The target is adenylyl-sulfate kinase from Bacteroidota.

Target sequence: MIIQLTGMSGAGKTSLSISTKKVLQEKGIKVEVLDADDYRQNVFKELGYTKEDRNDNIRRLAFVANKFSQQGIVAIICAINPYDAIRNELLEKYSEMYTVYVQCDLETLTQRDTKGLYHKAMLPDGHQDKIYNLTGVNDPFEVPQVCHLTIETNKETLHESTQRLAQFIQSKANN

Starting binder: QERKSFEGKDLPVEQYYSLRSAVAIGLRILARYRPPDDDISRAFREALDAGDLDRAIELLDRR

In silico complex, binder last:
Amino acid sequence: MIIQLTGMSGAGKTSLSISTKKVLQEKGIKVEVLDADDYRQNVFKELGYTKEDRNDNIRRLAFVANKFSQQGIVAIICAINPYDAIRNELLEKYSEMYTVYVQCDLETLTQRDTKGLYHKAMLPDGHQDKIYNLTGVNDPFEVPQVCHLTIETNKETLHESTQRLAQFIQSKANN
Amino acid sequence: QERKSFEGKDLPVEQYYSLRSAVAIGLRILARYRPPDDDISRAFREALDAGDLDRAIELLDRR
């Protein structure tokens, strides 16, 4: 089984992935998390933030995730994953893949701004500290048209979100 | 400029090594889930140690 997450920076995808892995492992379910930012920084160093590069990152992770899935390991792709066309391409390619939308509204993300990225992205053009590639501000984020589960992290605790994702994974493993 | 083939894909050299590294990491994780005292699992680990990822992938489909 492959879970491809999608959601804006700071929506809680990493915390959710780690917590869900822990809960499922305590139940004897094998789970591995593939973090796109970790792979970009340490393995896919040639990939930038163009649409083509963001899509290529997800394709490479889905290839590895499918190897886990074929061995009975639940693979969670933890990424912003901002483009719907690649999500749908991968859903067609891999029969045991599901899209989970980790939703948090832009207003809440901007107010929390845990990494300081939203502030920098919203600076005026020409400001020395302005960033120009934050997904959902400077670059597109496309809401998934095909979505098997939506988790609203601004309305739920981490515990509640973890239980919903874990129960979803368990329900699909029984079918 | 140099290009190499991996999993039937013709890739620029930098992308080739980058993808192979991710696959090698993934296959090492998979090795942790395989039985330690099994001939196919032993051959799989030996292929990984030798850097023969094509052989290691082939062995995944065996018992």
């Amino acid at each position: 089984m492959i879970i491809q997450l999608t959601g804006m920076s700071g929506a809680g995808k990493t915390s959710l992935s780690i917590s869900t892995k822990k809960v499922l492992q305590e139940k004897g379910i094998k789970v591995e998390v593939l973090d796109a930012d970790d792979y970009r920084q340490n393995v896919f160093k040639e990939l930038g933030y163009t649409k083509e590069d963001r899509n290529d990152n997800i394709r490479r992770l889905a290839f590895v995730a499918n190897k886990f899935s074929q061995q009975g390991i639940v693979a969670i792709i933890c990424a912003i994953n901002p483009y719907d066309a690649i999500r749908n391409e991968l859903l067609e390619k891999y029969s045991e893949m599901y899209t989970v939308y980790v939703q948090c509204d832009l207003e809440t993300l901007t107010q929390r701004d845990t990494k300081g990225l939203y502030h920098k992205a919203m600076l005026p053009d020409g400001h020395q500290d302005k960033i120009y590639n934050l997904t959902g501000v400077n670059d597109p984020f496309e809401v998934p048209q095909v979505c098997h589960l939506t988790i609203e992290t601004n309305k739920e605790t981490l515990h509640e979100s973890t239980q919903r994702l874990a129960q979803f994974i368990q329900s699909k493993a029984n079918n | 400029q140099e290009r190499k083939s991996f999993e039937g894909k013709d890739l620029p050299v930098e992308q080739y090594y980058s993808l192979r590294s991710a696959v090698a990491i993934g296959l090492r994780i998979l090795a942790r889930y395989r039985p330690p005292d099994d001939d196919i699992s032993r051959a799989f680990r030996e292929a990984l140690d030798a850097g023969d990822l094509d052989r290691a992938i082939e062995l995944l489909d065996r018992r």

None of these binders has been made or tested; all structures and binding effects are computed predictions.

With the starting design as the incumbent, I29T is predicted to keep affinity at about baseline. In the binder's first helix, threonine rests against the target's E32 and F68 just as isoleucine does. Both side chains branch at the beta carbon, and the smaller one apparently fills the site well enough. I29 stays.

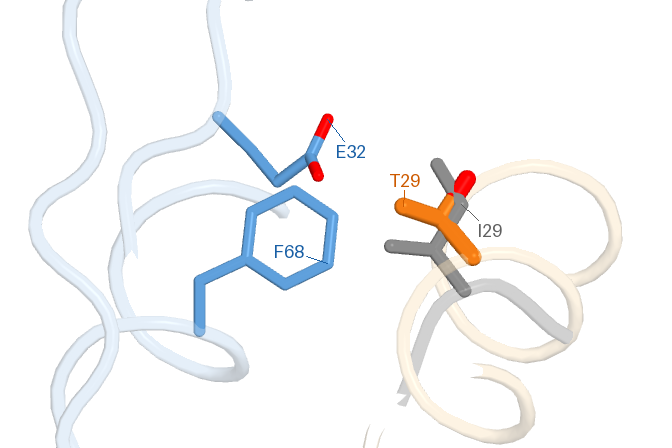
I29T beside target E32 and F68, with the old side chain in gray, the new one in orange and target residues in blue. Dashes in these pictures mark polar contacts in a single prediction; the description keeps to bonds found in a majority of the models.

For E7F/S18L, binding is expected to fall. In the incumbent, loop residue E7 lies against target F63, while S18 in the first helix hydrogen-bonds to target E46, R60 and the backbone of V43. The variant cannot be placed reliably on the target. Leucine has no hydroxyl to supply those bonds, a plausible cost, although the two changes are not separated here.

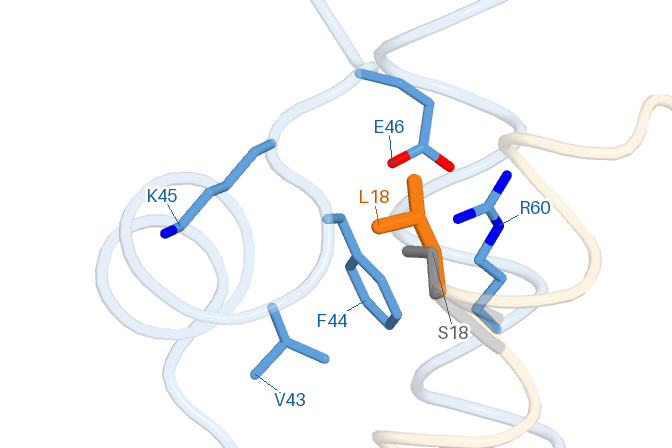
S18L laid onto the incumbent's pose, with target V43, F44, K45, E46 and R60.

With L19M present, the binder's modelled hold on the target stays about the same. Leucine in the first helix contacts target R60, and the longer, more flexible methionine also reaches target F44 and F63. The wider reach brings no clear benefit, perhaps because ordering a flexible side chain offsets the extra packing. L19 is retained.

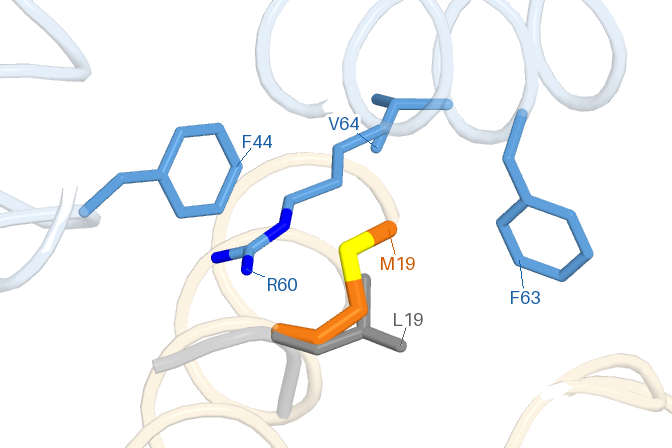
L19M among target F44, R60, F63 and V64.

Computationally, the binder carrying V23G/L27R compares unfavorably with the incumbent. Both positions lie in the first helix, where V23 meets target F63 and L27 has no lasting partner on the target. No dependable bound arrangement emerges for the variant. Glycine removes a nonpolar contact and tends to destabilize helices, while arginine puts a charge in a formerly hydrophobic position; either could be responsible.

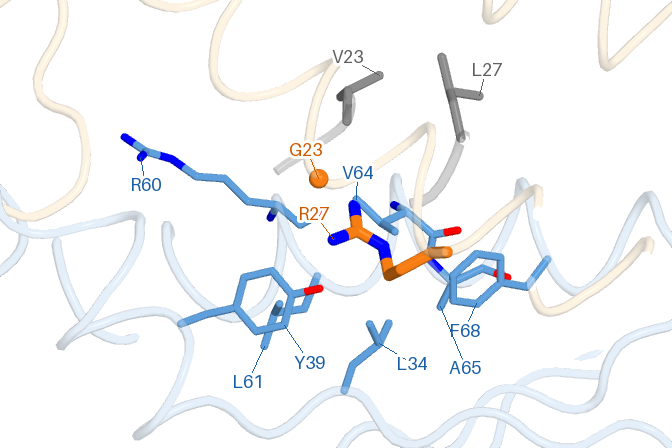
V23G/L27R laid onto the incumbent's pose, with target residues including Y39, R60, V64 and F68.

Taken alone, the E7M variant is predicted to bind less tightly than the incumbent. The binder's loop glutamate leans on target F63, and methionine might seem a natural partner for that ring. Yet the variant's position on the target becomes uncertain, and the contacts do not explain why.

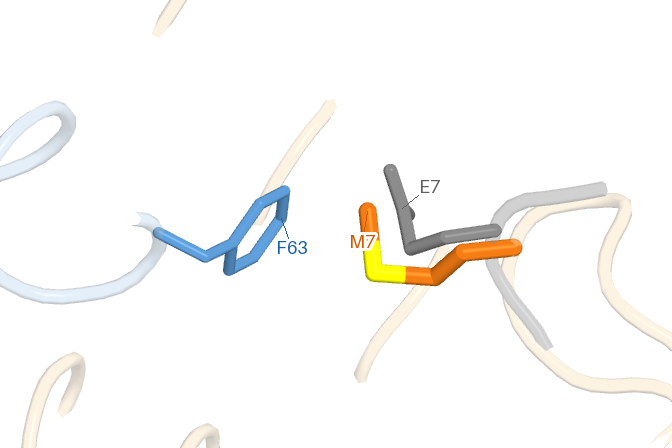
E7M beside target F63.

Against the target, I29W makes for a worse binder in the prediction. Isoleucine fits against target E32 and F68, whereas the tryptophan variant has no well-defined binding mode. Since threonine is tolerated at this first-helix position, the likely difficulty is the bulk of the indole ring.

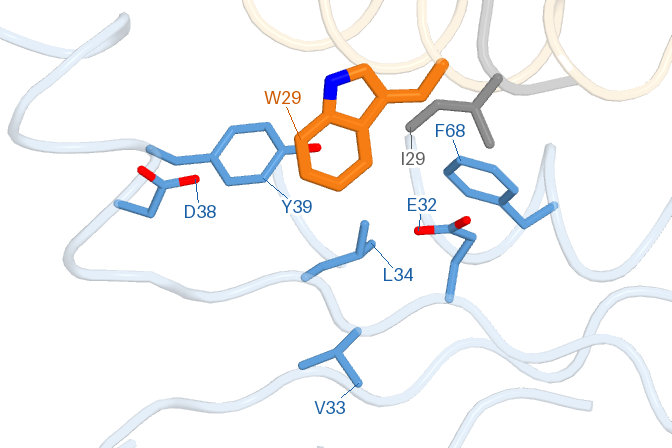
I29W with target E32, V33, L34, D38, Y39 and F68.

Relative to the incumbent, S21E/A22R lowers predicted affinity. In the first helix, S21 only grazes target V43, while the methyl group of A22 sits against target Y39 and F44. The variant yields no trustworthy complex. A long, charged arginine may fit poorly where alanine meets aromatic rings, but the added glutamate could also contribute.

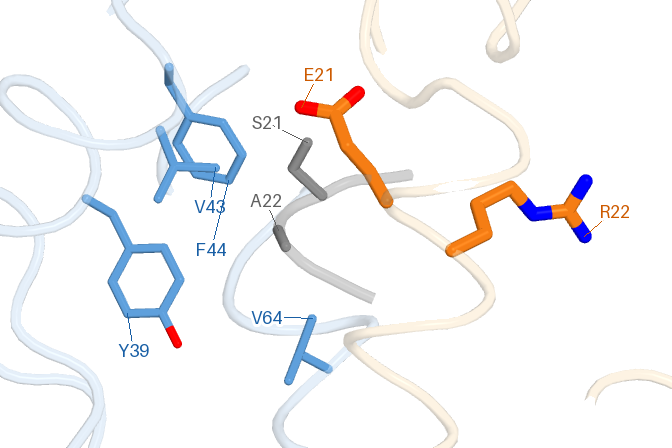
S21E/A22R laid onto the incumbent's pose, with target Y39, V43, F44 and V64.

For R34L/I57L, binding is expected to rise sharply. At loop position 34, leucine merely brushes target Q71, as arginine does. In the third helix, L57 settles against target K67, which isoleucine hardly reaches. Contacts also appear elsewhere: binder F6 with target F63, binder A22 with target V43, and binder L27 with target K67. Lysine's hydrocarbon stem is a good surface for leucine, and the scattered gains suggest that the whole binder seats better, though neither change can be credited alone. Both are carried forward in the new incumbent.

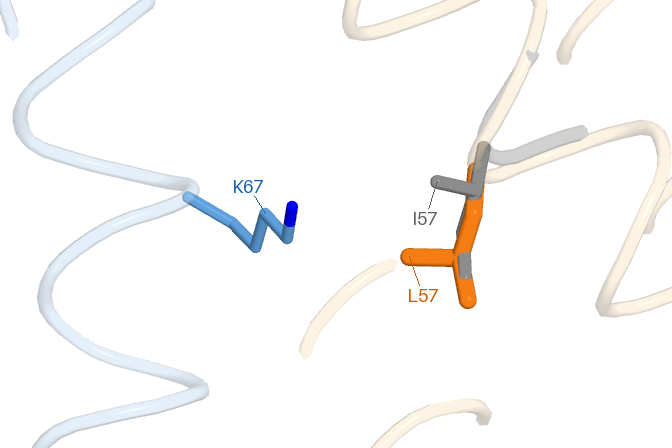
I57L beside target K67.

With L60Q present, the binder's modelled grip loosens greatly. L60, in the third helix, lies against target K67 and Q71, and its backbone hydrogen-bonds to that glutamine. The variant has no reliable placement. Since any backbone bond could in principle survive the change, the loss more probably reflects the missing nonpolar side chain. L60 stays.

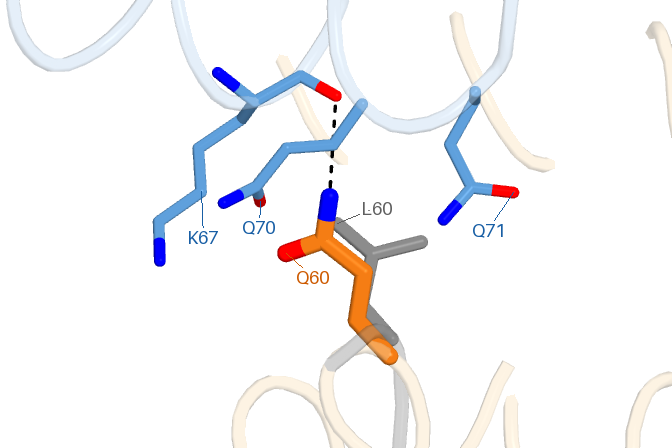
L60Q with target K67, Q70 and Q71.

In the calculations, the binder carrying E14R/L30W binds far less well than the incumbent. Along the first helix, E14 touches target E46, and L30 nestles among target K67, F68 and Q71. Arginine would seem to complement target E46, but the variant's bound geometry is unresolved. Crowding by tryptophan is a reasonable suspicion that this pair of changes cannot confirm.

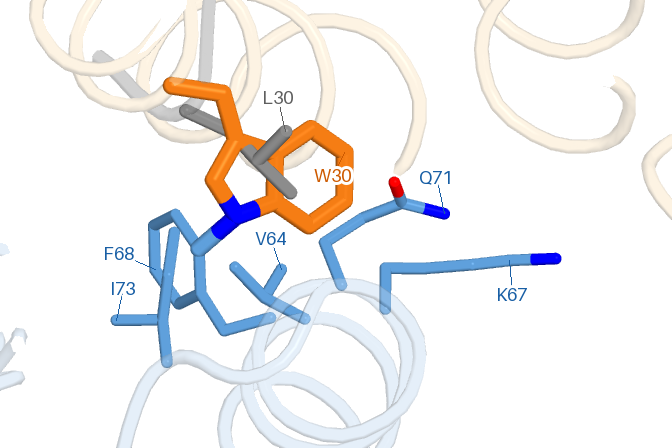
L30W among target V64, K67, F68, Q71 and I73.

On its own, D61E is predicted to weaken binding relative to the incumbent. The third-helix aspartate forms a salt bridge with target K67, whereas glutamate keeps no persistent contact with the target. The charge is the same, so the extra methylene probably carries the carboxylate out of position. D61 is kept.

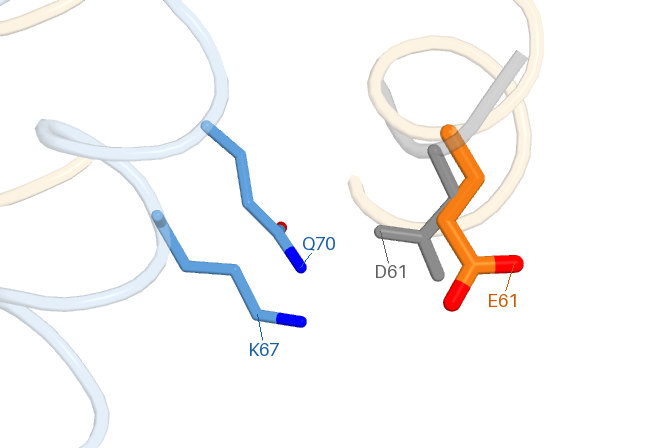
D61E with target K67 and Q70.

Against this target, L34Y makes for a poorer predicted binder. The loop tyrosine hydrogen-bonds to target Q71, which leucine only skims, and binder Q15 and S18 gain packing with target R60 and F44, respectively. However, binder A22 parts from target V43, binder L27 parts from target K67, and binder Y33 loses its hydrogen bond to the backbone of target V31. The new bond seems to come with a less favorable fit overall, and the binder keeps L34.

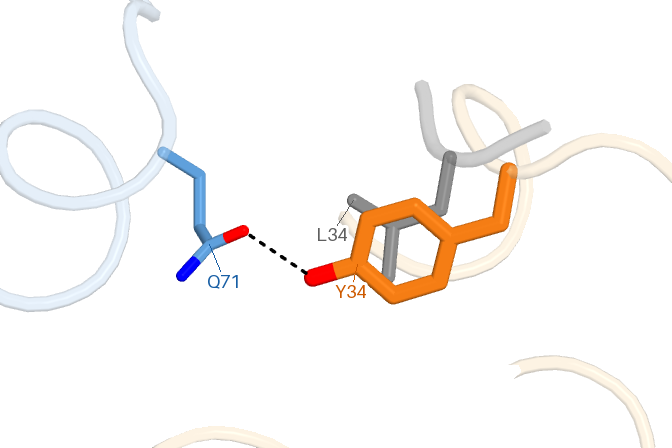
Binder change L34Y beside target Q71.

With the incumbent as the baseline, Q15K/L57Q greatly lowers computed affinity. In the first helix, Q15 makes only glancing contact with target E46 and R60; lysine forms a salt bridge with target D56 but also presses against the like-charged R60. In the third helix, Q57 exchanges packing on target K67 for a hydrogen bond to it.

Elsewhere, binder E7 gains a salt bridge with target K67, and binder K9 and S18 meet target F63 and F44, respectively. Meanwhile binder F6 leaves target F63, and target V43 loses both its backbone bond to binder S18 and its contact with binder A22. Repulsion and lost nonpolar packing may outweigh the new polar interactions, but each change's share is unknown. Neither is kept.

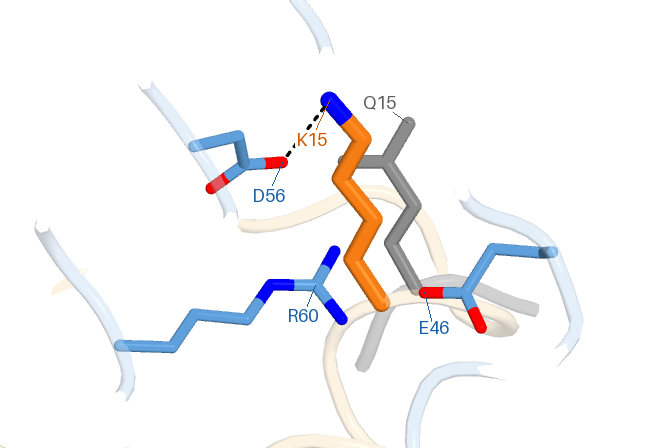
Q15K with target E46, D56 and R60.

For K9F, the expectation is that binding rises. Lysine, in the binder's second strand, sits near the positive charges of target R59 and K93. Phenylalanine removes that opposition and lies against target F63, while binder F6 gives up its contact with the same ring. Relief of repulsion and aromatic packing probably both help. K9F joins the incumbent.

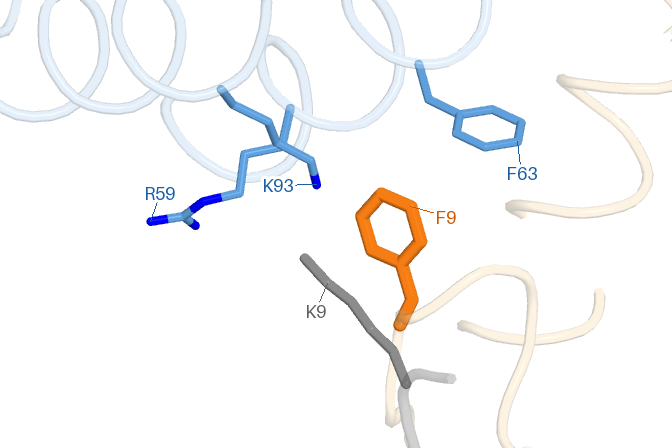
K9F with target R59, F63 and K93.

With G26Y/Y33E present, the binder's hold is predicted to tighten. Both changes lie in the first helix. G26 scarcely reaches target Y39, V64 and F68, whereas tyrosine packs against them and target L34, apparently filling a vacant hydrophobic space.

At position 33, the binder's tyrosine contacts target K30, F68 and I73 and hydrogen-bonds to target E32 and the V31 backbone. Glutamate gives up much of this, but retains the I73 contact and a backbone hydrogen bond to target K30, and adds a salt bridge with that lysine. Binder F9 gains contact with target R60 and binder L34 with target Q71, while binder I29 loses target E32. The benefit could come from the filled space, the charge pair or both, and the changes are carried forward together.

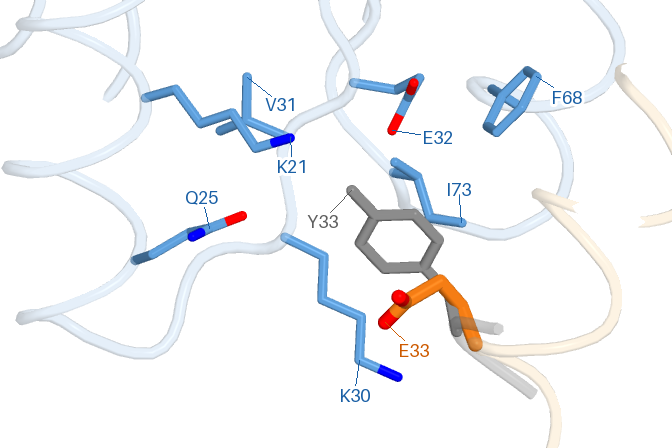
Y33E with target residues including K30, V31, E32, F68 and I73.

Computationally, the binder carrying R63T binds less favorably than the incumbent. Arginine and threonine at this terminal loop position both hydrogen-bond to target Q71, so the contacts leave the difference unexplained. R63 stays.

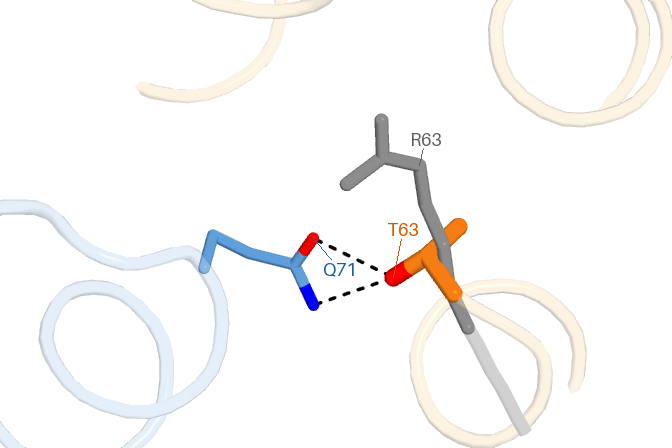
R63T beside target Q71.

The best design overall carries K9F/G26Y/Y33E/R34L/I57L. It is predicted to bind far better than the starting design, and its interface is modelled with confidence.

Final binder: QERKSFEGFDLPVEQYYSLRSAVAIYLRILARELPPDDDISRAFREALDAGDLDRALELLDRR

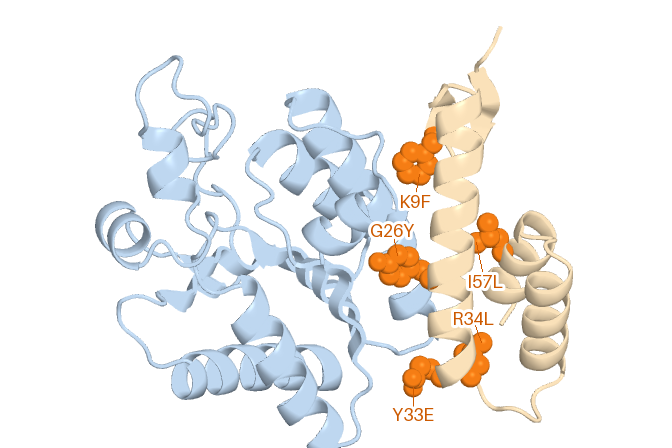
The final complex, with the target in pale blue, the binder in pale orange and side chains that differ from the start as orange spheres.

The predictions favor a binder whose first helix covers the target's nonpolar surface around Y39, F44, F63, V64 and F68 with side chains sized to each site. That means a small residue at binder position 22, aliphatic residues at 23 and 30, leucine or methionine at 19, and isoleucine or threonine at 29. Tyrosine at 26 is favored in combination with glutamate at 33, which faces target K30. From the strand, phenylalanine at 9 suits target F63 and the neighboring arginines better than lysine does.

Around target K67 and Q71, the predictions favor leucines at binder positions 34, 57 and 60, with the short acidic D61 paired to the lysine and R63 bonded to the glutamine. On another edge, the neutral polar side chains of binder Q15 and S18 hydrogen-bond to target R60 and E46, respectively.

The single changes that the predictions disfavor are methionine at 7, tryptophan at 29, tyrosine at 34, glutamine at 60, glutamate at 61 and threonine at 63. Paired changes warn, less specifically, against bulk at 22 or 30, glycine at 23, loss of the hydroxyl at 18, positive charge at 15 and polarity at 57. On this target, an added hydrogen bond or salt bridge is no assurance of better predicted binding when nonpolar contacts are lost along with it.